# Side-chain requirements of a minibinder against a bacterial CinA family protein

The surface that the binder covers on its target, a bacterial CinA family protein, centres on a β-strand that offers both hydrophobic side chains and free backbone groups. Around it lie a largely polar helical patch, a loop bearing an isoleucine and a glutamate, and the C-terminal tail. The binder, 63 residues long, lays two helices across this surface.

Target sequence: MENTLGRLLIQKSLTIAVAESCTGGLIGHMITSVPGSSGYFMGGIISYSNQAKCGLLGVLPDTLRQYGAVSSKTAEEMAKGVREKFNTNIGVSVTGIAGPDGGSIEKPVGTVFMGIAADDKLLSLKYLFKGTREQVKQQAAEAAIENIRRYLNGDTFIPGI

Starting binder sequence: SPLTPDQRYQKAVDEAELRSNAQVREAKEHAKDPKAAIRILLKRHDEQIKLLFEQYQAAVAAQ

Modelled complex:
């Protein structure tokens, strides 16, 4: 998965950056497991607090008040922010609730929003992953990498909710 | 100028999320059975998000 992504990014001469929250750096870890990934992976920000989302990624305080940190709008702003911060072609973000705590009826454990920002793309996607904290994190990171691959191939994104 | 398919999709999702948040808050404060009301509201919201994504995919495919 991440090997195929790396080959596509090199082939197209494109660069990426990631903004992580609930995944805790797992997306960056998976991407950097590929030798030579420094040629297309410019870096990332683990914005684990609202202060980091605002200060490092430029997420608006009003967005956090109106929508919350786990939301479509916050994911969109995180992806746009990391893309701008690293001056990359593509920015990808995840924010969600890995559990076992922190869920609600409206946003249960496993709720993850993913933002995608590029020249021709600025949107967010909503997922509900099942499993343990570690399984939710793993699924979110895999989905982020797969959605970049699908974007690069002109494929539709992984269906969400 | 007209919105792109991405802009239309994301604007609609943002508006739907704000509407859903307001409806859930109202149900928490005033409904006779808040949990039942919220489940219905969230089901409707998820159906709307799915429809918006399907419309987005169709619009992109038509380009």

All structures and binding outcomes described here are computed, and none comes from a laboratory measurement.

In the starting design, the binder's first helix runs from the target's strand at Lys121 to Ser124, past the helical patch between Tyr67 and Glu76, to the loop at Glu106. The second helix returns from that loop along the strand and the tail. Each candidate is made from the best design so far, called the parent, and is compared with it. Mutations are always in the binder, and they are carried forward only when a candidate becomes the parent.

## The first helix and the helical patch

The first candidate changes aspartate 14 to asparagine. In the parent, this first-helix aspartate forms a salt bridge with the target's Lys73 while lying near the like-charged Glu76. Computed binding goes down sharply, and the binder can no longer be placed reliably on the target. Asparagine keeps the shape of aspartate but lacks its charge, which suggests that in this parent the attraction to the lysine outweighs any repulsion from the glutamate.

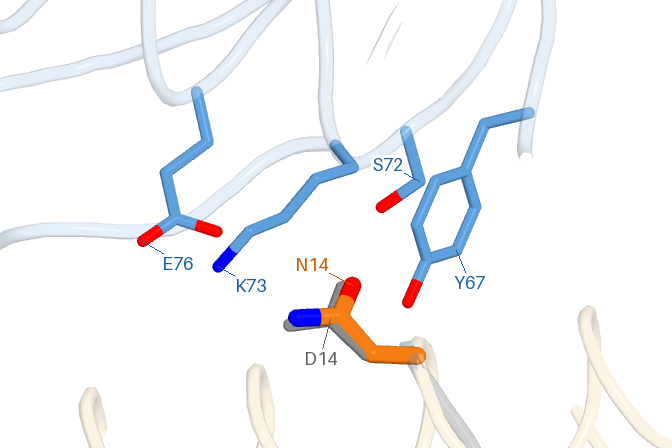
Aspartate 14 to asparagine, laid onto the parent's pose, with the old side chain in gray, the new one in orange and the target's Tyr67, Ser72, Lys73 and Glu76 in blue. In every panel, a dashed line is a polar contact in that particular model; some don't hold up in repeat predictions, and the text doesn't count them.

Further along the helix, asparagine 21 to threonine alters a residue that only grazes the target's Gln66 and Tyr67. The candidate is a poorer predicted binder. Thr21 makes a similarly faint contact, now with the target's Glu106. Such marginal contacts explain little, although a β-branched side chain may fit this helical position less well.

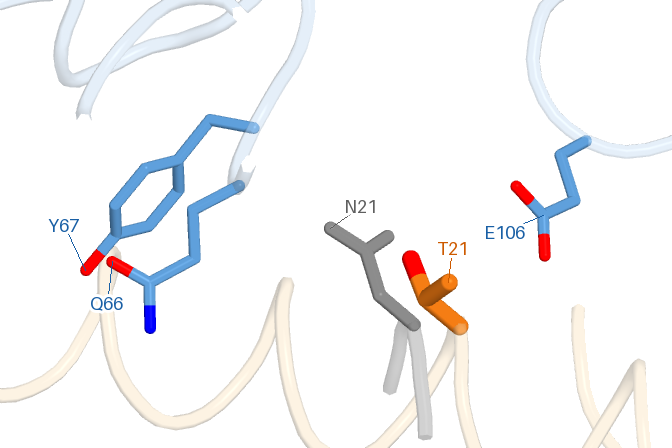
Asparagine 21 to threonine, with the target's Gln66, Tyr67 and Glu106.

The binder's Glu17 rests against the target's Tyr67 and Ser71 and hydrogen bonds to the backbone of Ser72. With glutamate 17 to asparagine, predicted binding is much weaker, and no dependable bound arrangement emerges. The shorter, neutral side chain probably cannot both reach that backbone and lie along the tyrosine ring.

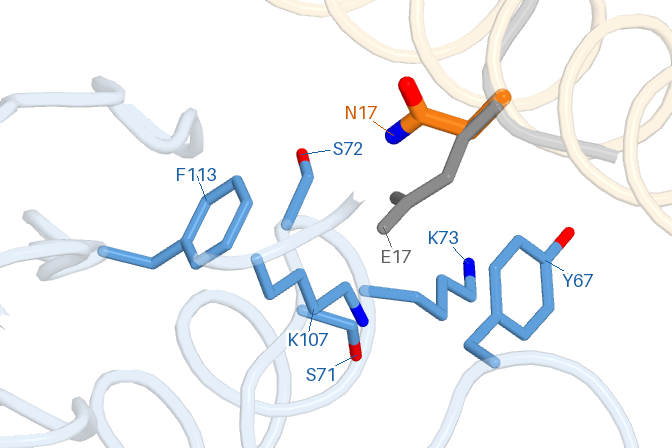
Glutamate 17 to asparagine, laid onto the parent's pose near the target's Tyr67, Ser71, Ser72 and Phe113.

## The second helix and the Glu106 loop

Leucine 42 to tryptophan enlarges a second-helix residue that sits against the target's Ile105 and Glu106. This candidate is expected to be a much stronger binder, and it becomes the parent. Trp42 lies against Glu106 and hydrogen bonds to its backbone, while the binder's Lys35 and Arg39 come into contact with Ile105. The indole offers a broad face and a hydrogen-bond donor, both absent from leucine, and it seems to seat this part of the helix more fully on the loop.

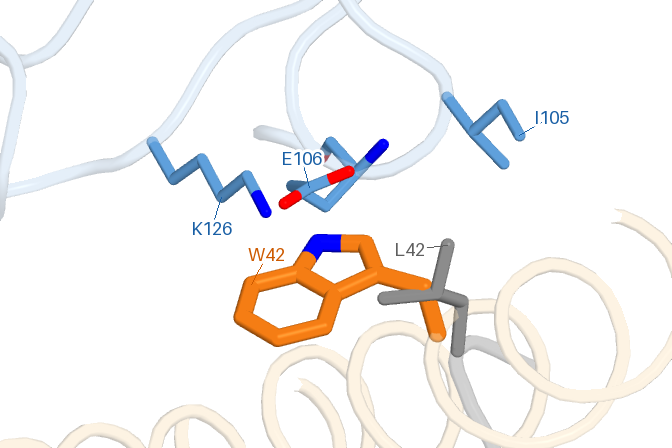
Leucine 42 to tryptophan, with the target's Ile105, Glu106 and Lys126.

## Polar residues facing the helical patch and the tail

The next candidate combines aspartate 14 to asparagine with glutamate 17 to leucine. Both old residues now touch the target's Tyr67, with the aspartate still paired to Lys73 and the glutamate bonded to the Ser72 backbone. Computed binding falls steeply. The binder moves to a different position, where Asn14 has no lasting contact and Leu17 just brushes the target's Pro100. Losing the polar links to the helical patch may release the helix, but this candidate cannot apportion the effect between its mutations.

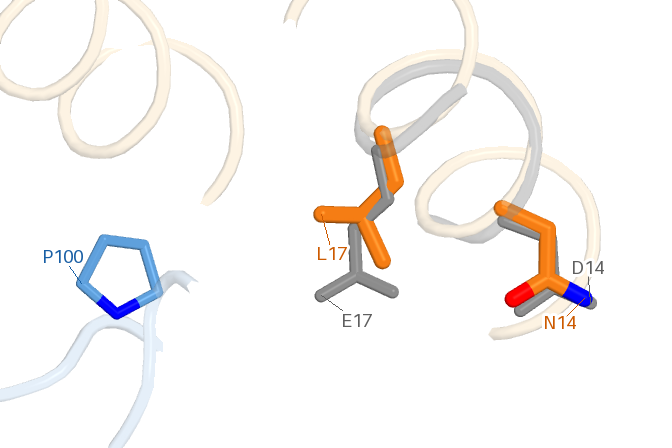
Glutamate 17 to leucine and aspartate 14 to asparagine, with the parent laid onto the new pose and the target's Pro100 drawn.

Aspartate 14 to asparagine is then made alone in the Trp42 parent, again removing the charge that faces the target's Lys73 and Glu76. The result is a far poorer predicted binder. It too settles in a different position, leaving Asn14 without a consistent partner. The salt bridge apparently helps to hold this parent in register, even with tryptophan at the loop.

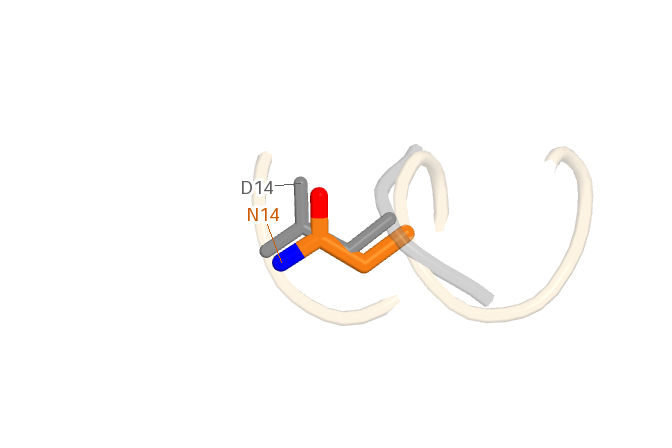
Aspartate 14 to asparagine, with the parent laid onto the new pose.

On the second helix, lysine 50 to glutamate is paired with glutamine 57 to phenylalanine. Both old residues skim the target's tail, the lysine at Ile161 and the glutamine at Thr156 and Phe157. Predicted binding is much weaker, and the binder's placement becomes uncertain. The light original contacts do not account for so large a loss, which could stem from the charge reversal, the added ring or both.

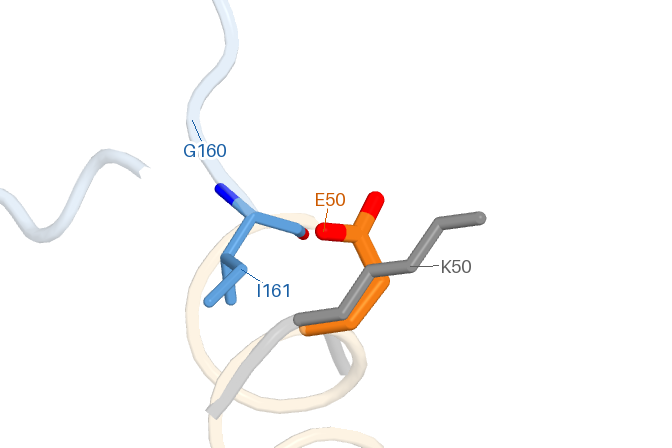
Lysine 50 to glutamate, laid onto the parent's pose beside the target's Gly160 and Ile161.

Another candidate joins glutamate 17 to arginine with valine 24 to methionine. In the parent, the glutamate contacts the target's Tyr67 and Ser72, whereas the valine scarcely reaches Glu106. Computed binding goes down by a wide margin, with no well-defined complex. Arginine is poorly suited to accepting a backbone hydrogen bond and would bring positive charge near the target's Lys73, so it is a plausible cause, though the methionine may contribute.

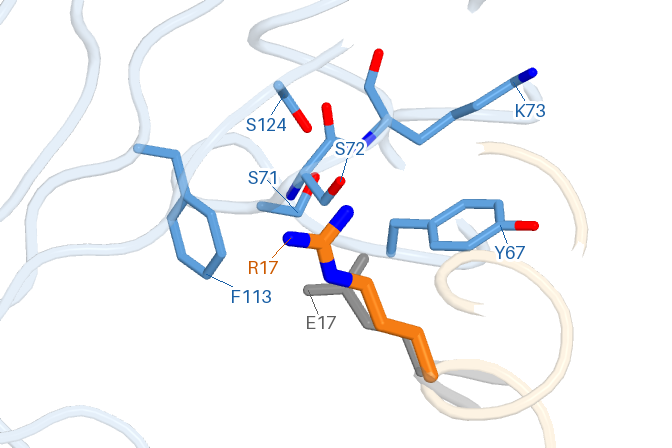
Glutamate 17 to arginine, laid onto the parent's pose near the target's Tyr67, Ser72, Lys73 and Phe113.

Aspartate 14 to phenylalanine puts an aromatic ring in place of the carboxylate lying among the target's Tyr67, Lys73 and Glu76. The candidate is expected to be a weaker binder. It docks differently, and Phe14 finds no stable contact. Despite the nearby tyrosine, this site appears to need a side chain capable of polar interactions.

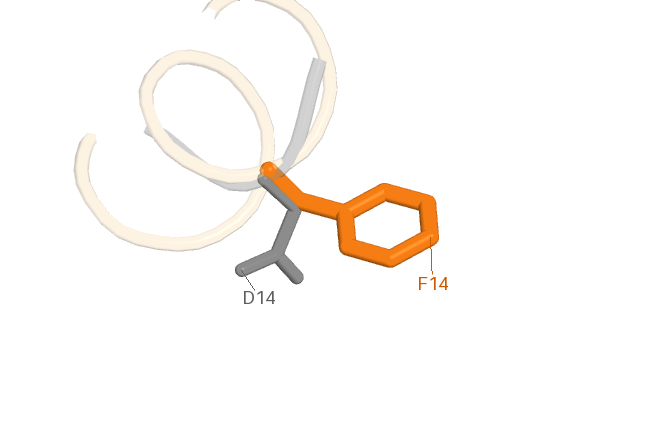
Aspartate 14 to phenylalanine, with the parent laid onto the new pose.

## The first helix and the Glu106 loop

Serine 20 to tyrosine changes a first-helix residue that has no persistent contact with the target. Computed binding goes up greatly, and the candidate, carrying both Tyr20 and Trp42, becomes the parent. The tyrosine lies against the target's Glu106 and hydrogen bonds to its backbone, and the binder's Val24 and Ile38 also close in on that glutamate. Trp42 gives up its own backbone hydrogen bond but gains contact with the target's Pro108, while the binder's Arg39 leaves Ile105. The likely advantage is reach, since tyrosine spans a gap that serine cannot and lets the helices enclose the loop more closely.

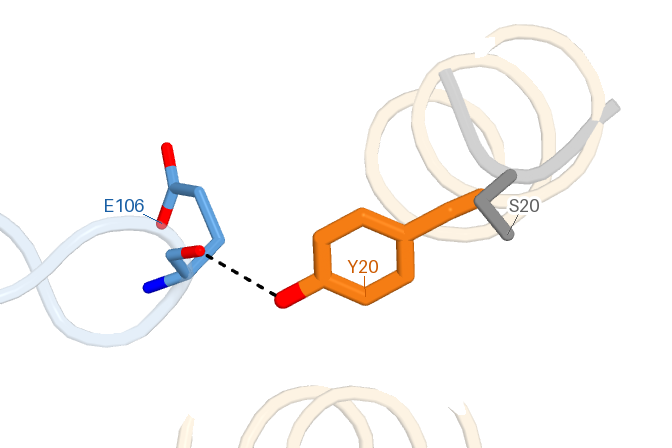
Serine 20 to tyrosine, with the target's Glu106.

## Contacts along the strand and its flanks

Aspartate 6 to histidine is next combined with leucine 18 to glycine. The aspartate, near the start of the first helix, rests on the target's Lys121 and Leu123, forms a salt bridge with that lysine and hydrogen bonds to the Leu122 backbone. The leucine covers the target's Tyr67. This is a much poorer predicted binder, for which no convincing bound position is found. Histidine forfeits the negative charge, and glycine removes a hydrophobic contact and tends to loosen a helix, so either could be responsible.

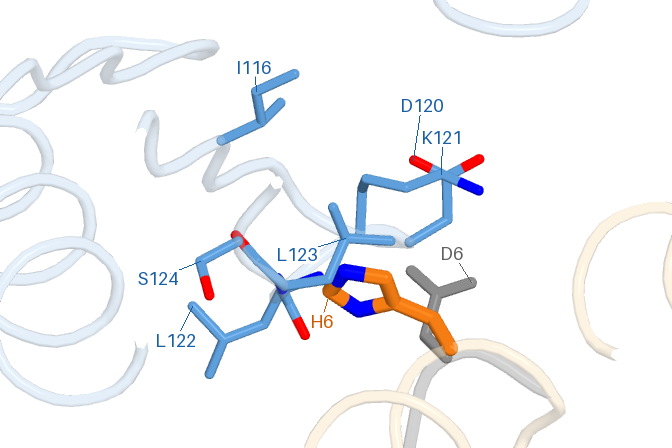
Aspartate 6 to histidine, laid onto the parent's pose beside the target's Asp120, Lys121, Leu122 and Leu123.

Aspartate 6 to tyrosine, together with tyrosine 56 to alanine, alters both helices where they meet the same stretch of strand. Each old residue touches the target's Leu123 and makes a polar link to Lys121. Predicted binding is far weaker, and the geometry of the complex is left in doubt. The pair probably deprives the lysine of its partners and uncovers the leucine, although the share of each mutation is unknown.

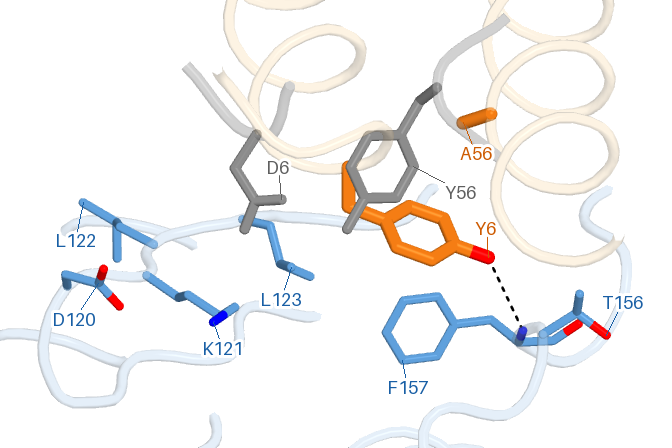
Aspartate 6 to tyrosine and tyrosine 56 to alanine, with the target's Lys121, Leu123, Thr156 and Phe157.

Glutamate 17 to arginine recurs, now with lysine 35 to arginine. The glutamate still engages the target's Tyr67 and Ser72, and the lysine, on the second helix, leans on Ile105. Computed binding drops heavily, and the binder has no reliable placement. The change at position 35 is conservative, and both candidates containing Arg17 fare badly, which points to position 17 without isolating it.

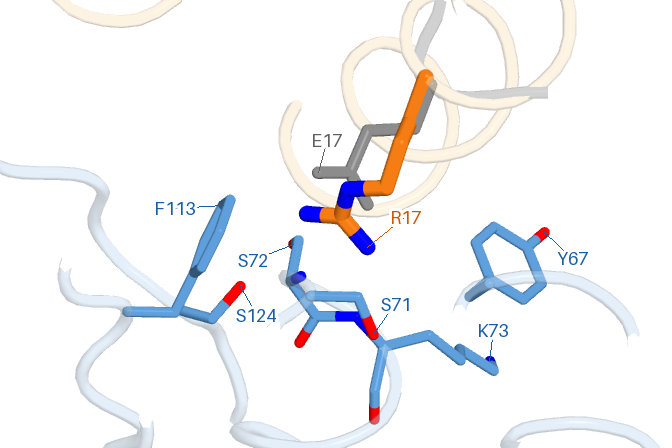
Glutamate 17 to arginine, laid onto the parent's pose among the target's Tyr67, Ser71, Ser72 and Lys73.

A further candidate carries aspartate 14 to asparagine and aspartate 46 to asparagine. In the parent, Asp14 touches the target's Tyr67 and pairs with Lys73 close to Glu76, while Asp46, on the second helix, has only a glancing contact with the target's Ile161. The candidate is a better predicted binder and becomes the parent, keeping both asparagines alongside Tyr20 and Trp42.

Asn14 lies against the target's Tyr67 and Lys73 and hydrogen bonds to Ser72 and Glu76. Asn46 hydrogen bonds to the target's Lys126 and settles against Ile161. The network around them also shifts, as the binder's Gln10 trades a hydrogen bond with Ser72 for one with Glu76, and Glu17 gains one with Ser72.

An amide can donate a hydrogen bond to the glutamate that a carboxylate repels, yet Asn14 alone is strongly unfavorable in two earlier parents. One interpretation is that Tyr20, Asn46 or both hold the binder in place well enough for the Lys73 salt bridge to become dispensable. Neither asparagine is tested alone in the Tyr20 parent, so the gain belongs to the pair.

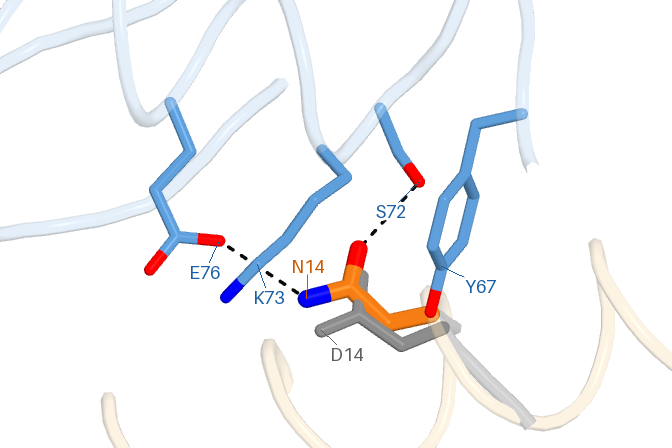
Aspartate 14 to asparagine, with the target's Tyr67, Ser72, Lys73 and Glu76.

## The rim of the interface

Phenylalanine 53 to leucine trims a second-helix residue that lies on the target's Leu125 and Phe157. Predicted binding is essentially unchanged, and the parent is retained. Leu53 keeps the contact with Leu125 but not with Phe157, whose backbone now hydrogen bonds to the binder's Gln57. A smaller hydrophobic residue seems adequate here, perhaps because the new bond offsets the lost ring contact.

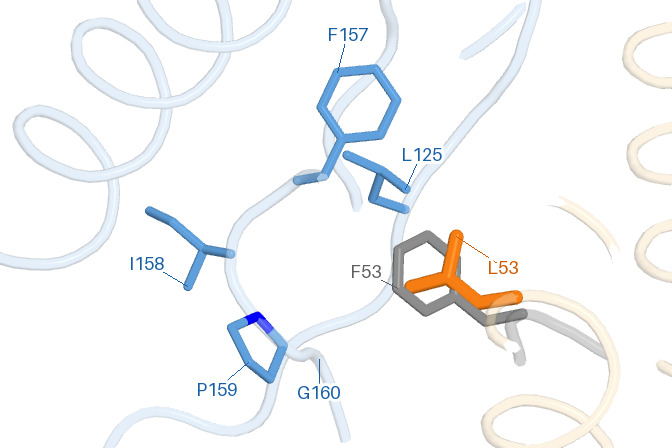
Phenylalanine 53 to leucine, with the target's Leu125, Phe157 and Pro159.

The binder's Leu18 sits against the target's Gln66 and Tyr67. With leucine 18 to arginine, computed binding goes down. Arg18 touches Tyr67 and hydrogen bonds to it, and the binder's Phe53 gains contact with the target's Pro159. However, Asn14 no longer rests on Tyr67 and Lys73, and Glu17 parts from the target's Phe113. The added hydrogen bond seems to come at the cost of a close fit among its neighbors.

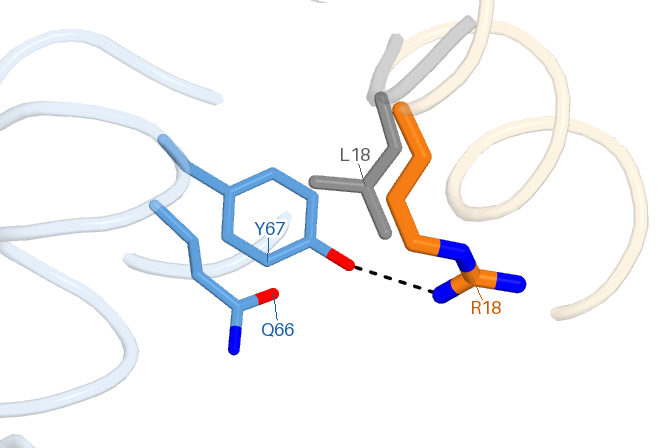
Leucine 18 to arginine, with the target's Gln66 and Tyr67.

Aspartate 6 to glycine and tyrosine 20 to glycine together affect opposite ends of the interface, where the aspartate meets the target's Lys121 and Leu123 and the tyrosine meets Glu106. The candidate is expected to be a much weaker binder, and its position on the target is unresolved. Lost side-chain contacts and a more flexible first helix are both likely causes, and they cannot be separated here.

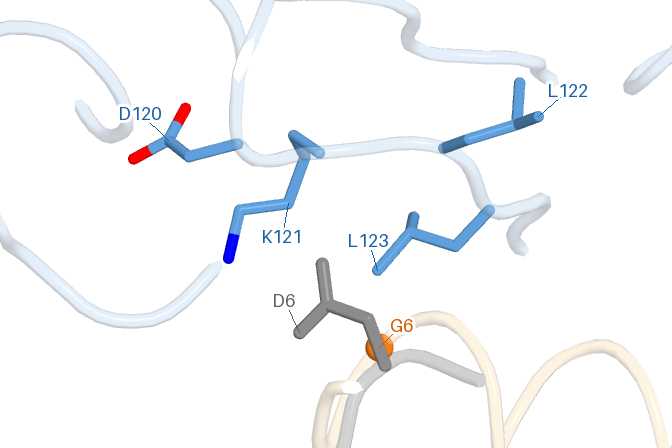
Aspartate 6 to glycine, laid onto the parent's pose beside the target's Asp120, Lys121, Leu122 and Leu123.

Tyrosine 56 to tryptophan enlarges a ring that covers the target's Leu123 and hydrogen bonds through its hydroxyl to Lys121. Computed binding stays about level, so the parent stands. Trp56 loses the bond to the lysine but touches both Leu123 and Phe157. The binder's Phe53 also reaches the target's Pro159, and Gln57 hydrogen bonds to Thr156. Broader contact with the tail appears to balance the lost polar link.

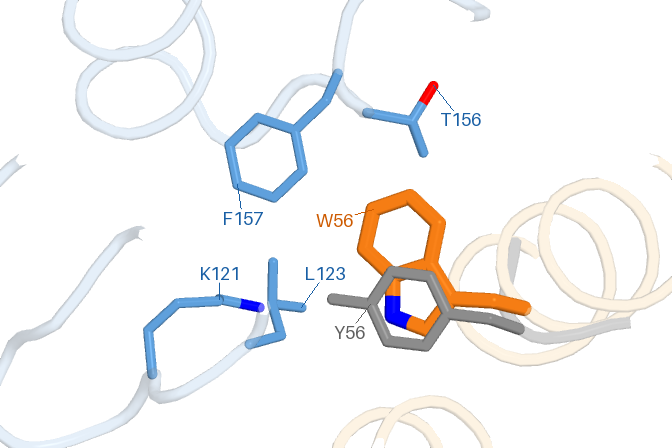
Tyrosine 56 to tryptophan, with the target's Lys121, Leu123, Thr156 and Phe157.

## The interface as a whole

The best design overall carries aspartate 14 to asparagine, serine 20 to tyrosine, leucine 42 to tryptophan and aspartate 46 to asparagine. It is a far better predicted binder than the starting design, and its interface is modelled with confidence.

Final binder sequence: SPLTPDQRYQKAVNEAELRYNAQVREAKEHAKDPKAAIRILWKRHNEQIKLLFEQYQAAVAAQ

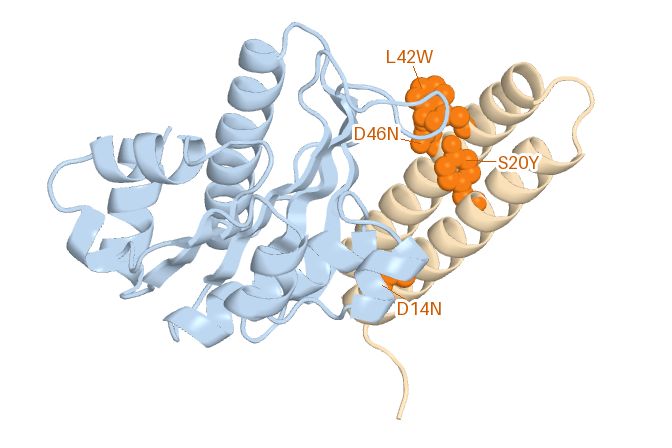
The final complex, with the target in pale blue, the binder in pale orange and the side chains that differ from the start as orange spheres.

The predictions favor large aromatic side chains at binder positions 20 and 42, where tyrosine and tryptophan enclose the target's Glu106 loop and each brings a large gain as a single mutation. At the helical patch they favor a close polar fit, with the binder's Glu17 reaching the target's Ser72 and Leu18 covering Tyr67. Position 14 suits a small polar residue, but the choice depends on context: aspartate is preferred in the earlier parents, and asparagine is favored only in the design that also has Tyr20 and Asn46, the latter bonded to the target's Lys126.

Along the strand, the binder's Tyr9 and Gln10 hydrogen bond to the backbone of the target's Ser124, although neither is tested by mutation. The predictions support keeping the acidic Asp6 opposite the target's Lys121, on the evidence of paired mutations only. Binder positions 53 and 56 allow some latitude in hydrophobic side chains, accepting phenylalanine or leucine at the former and tyrosine or tryptophan at the latter.

The predictions disfavor replacing the binder's Glu17, and they disfavor phenylalanine at 14, arginine at 18 and threonine at 21. They also argue against combinations that put glycine in place of contacting residues on the first helix, and against Glu50 together with Phe57.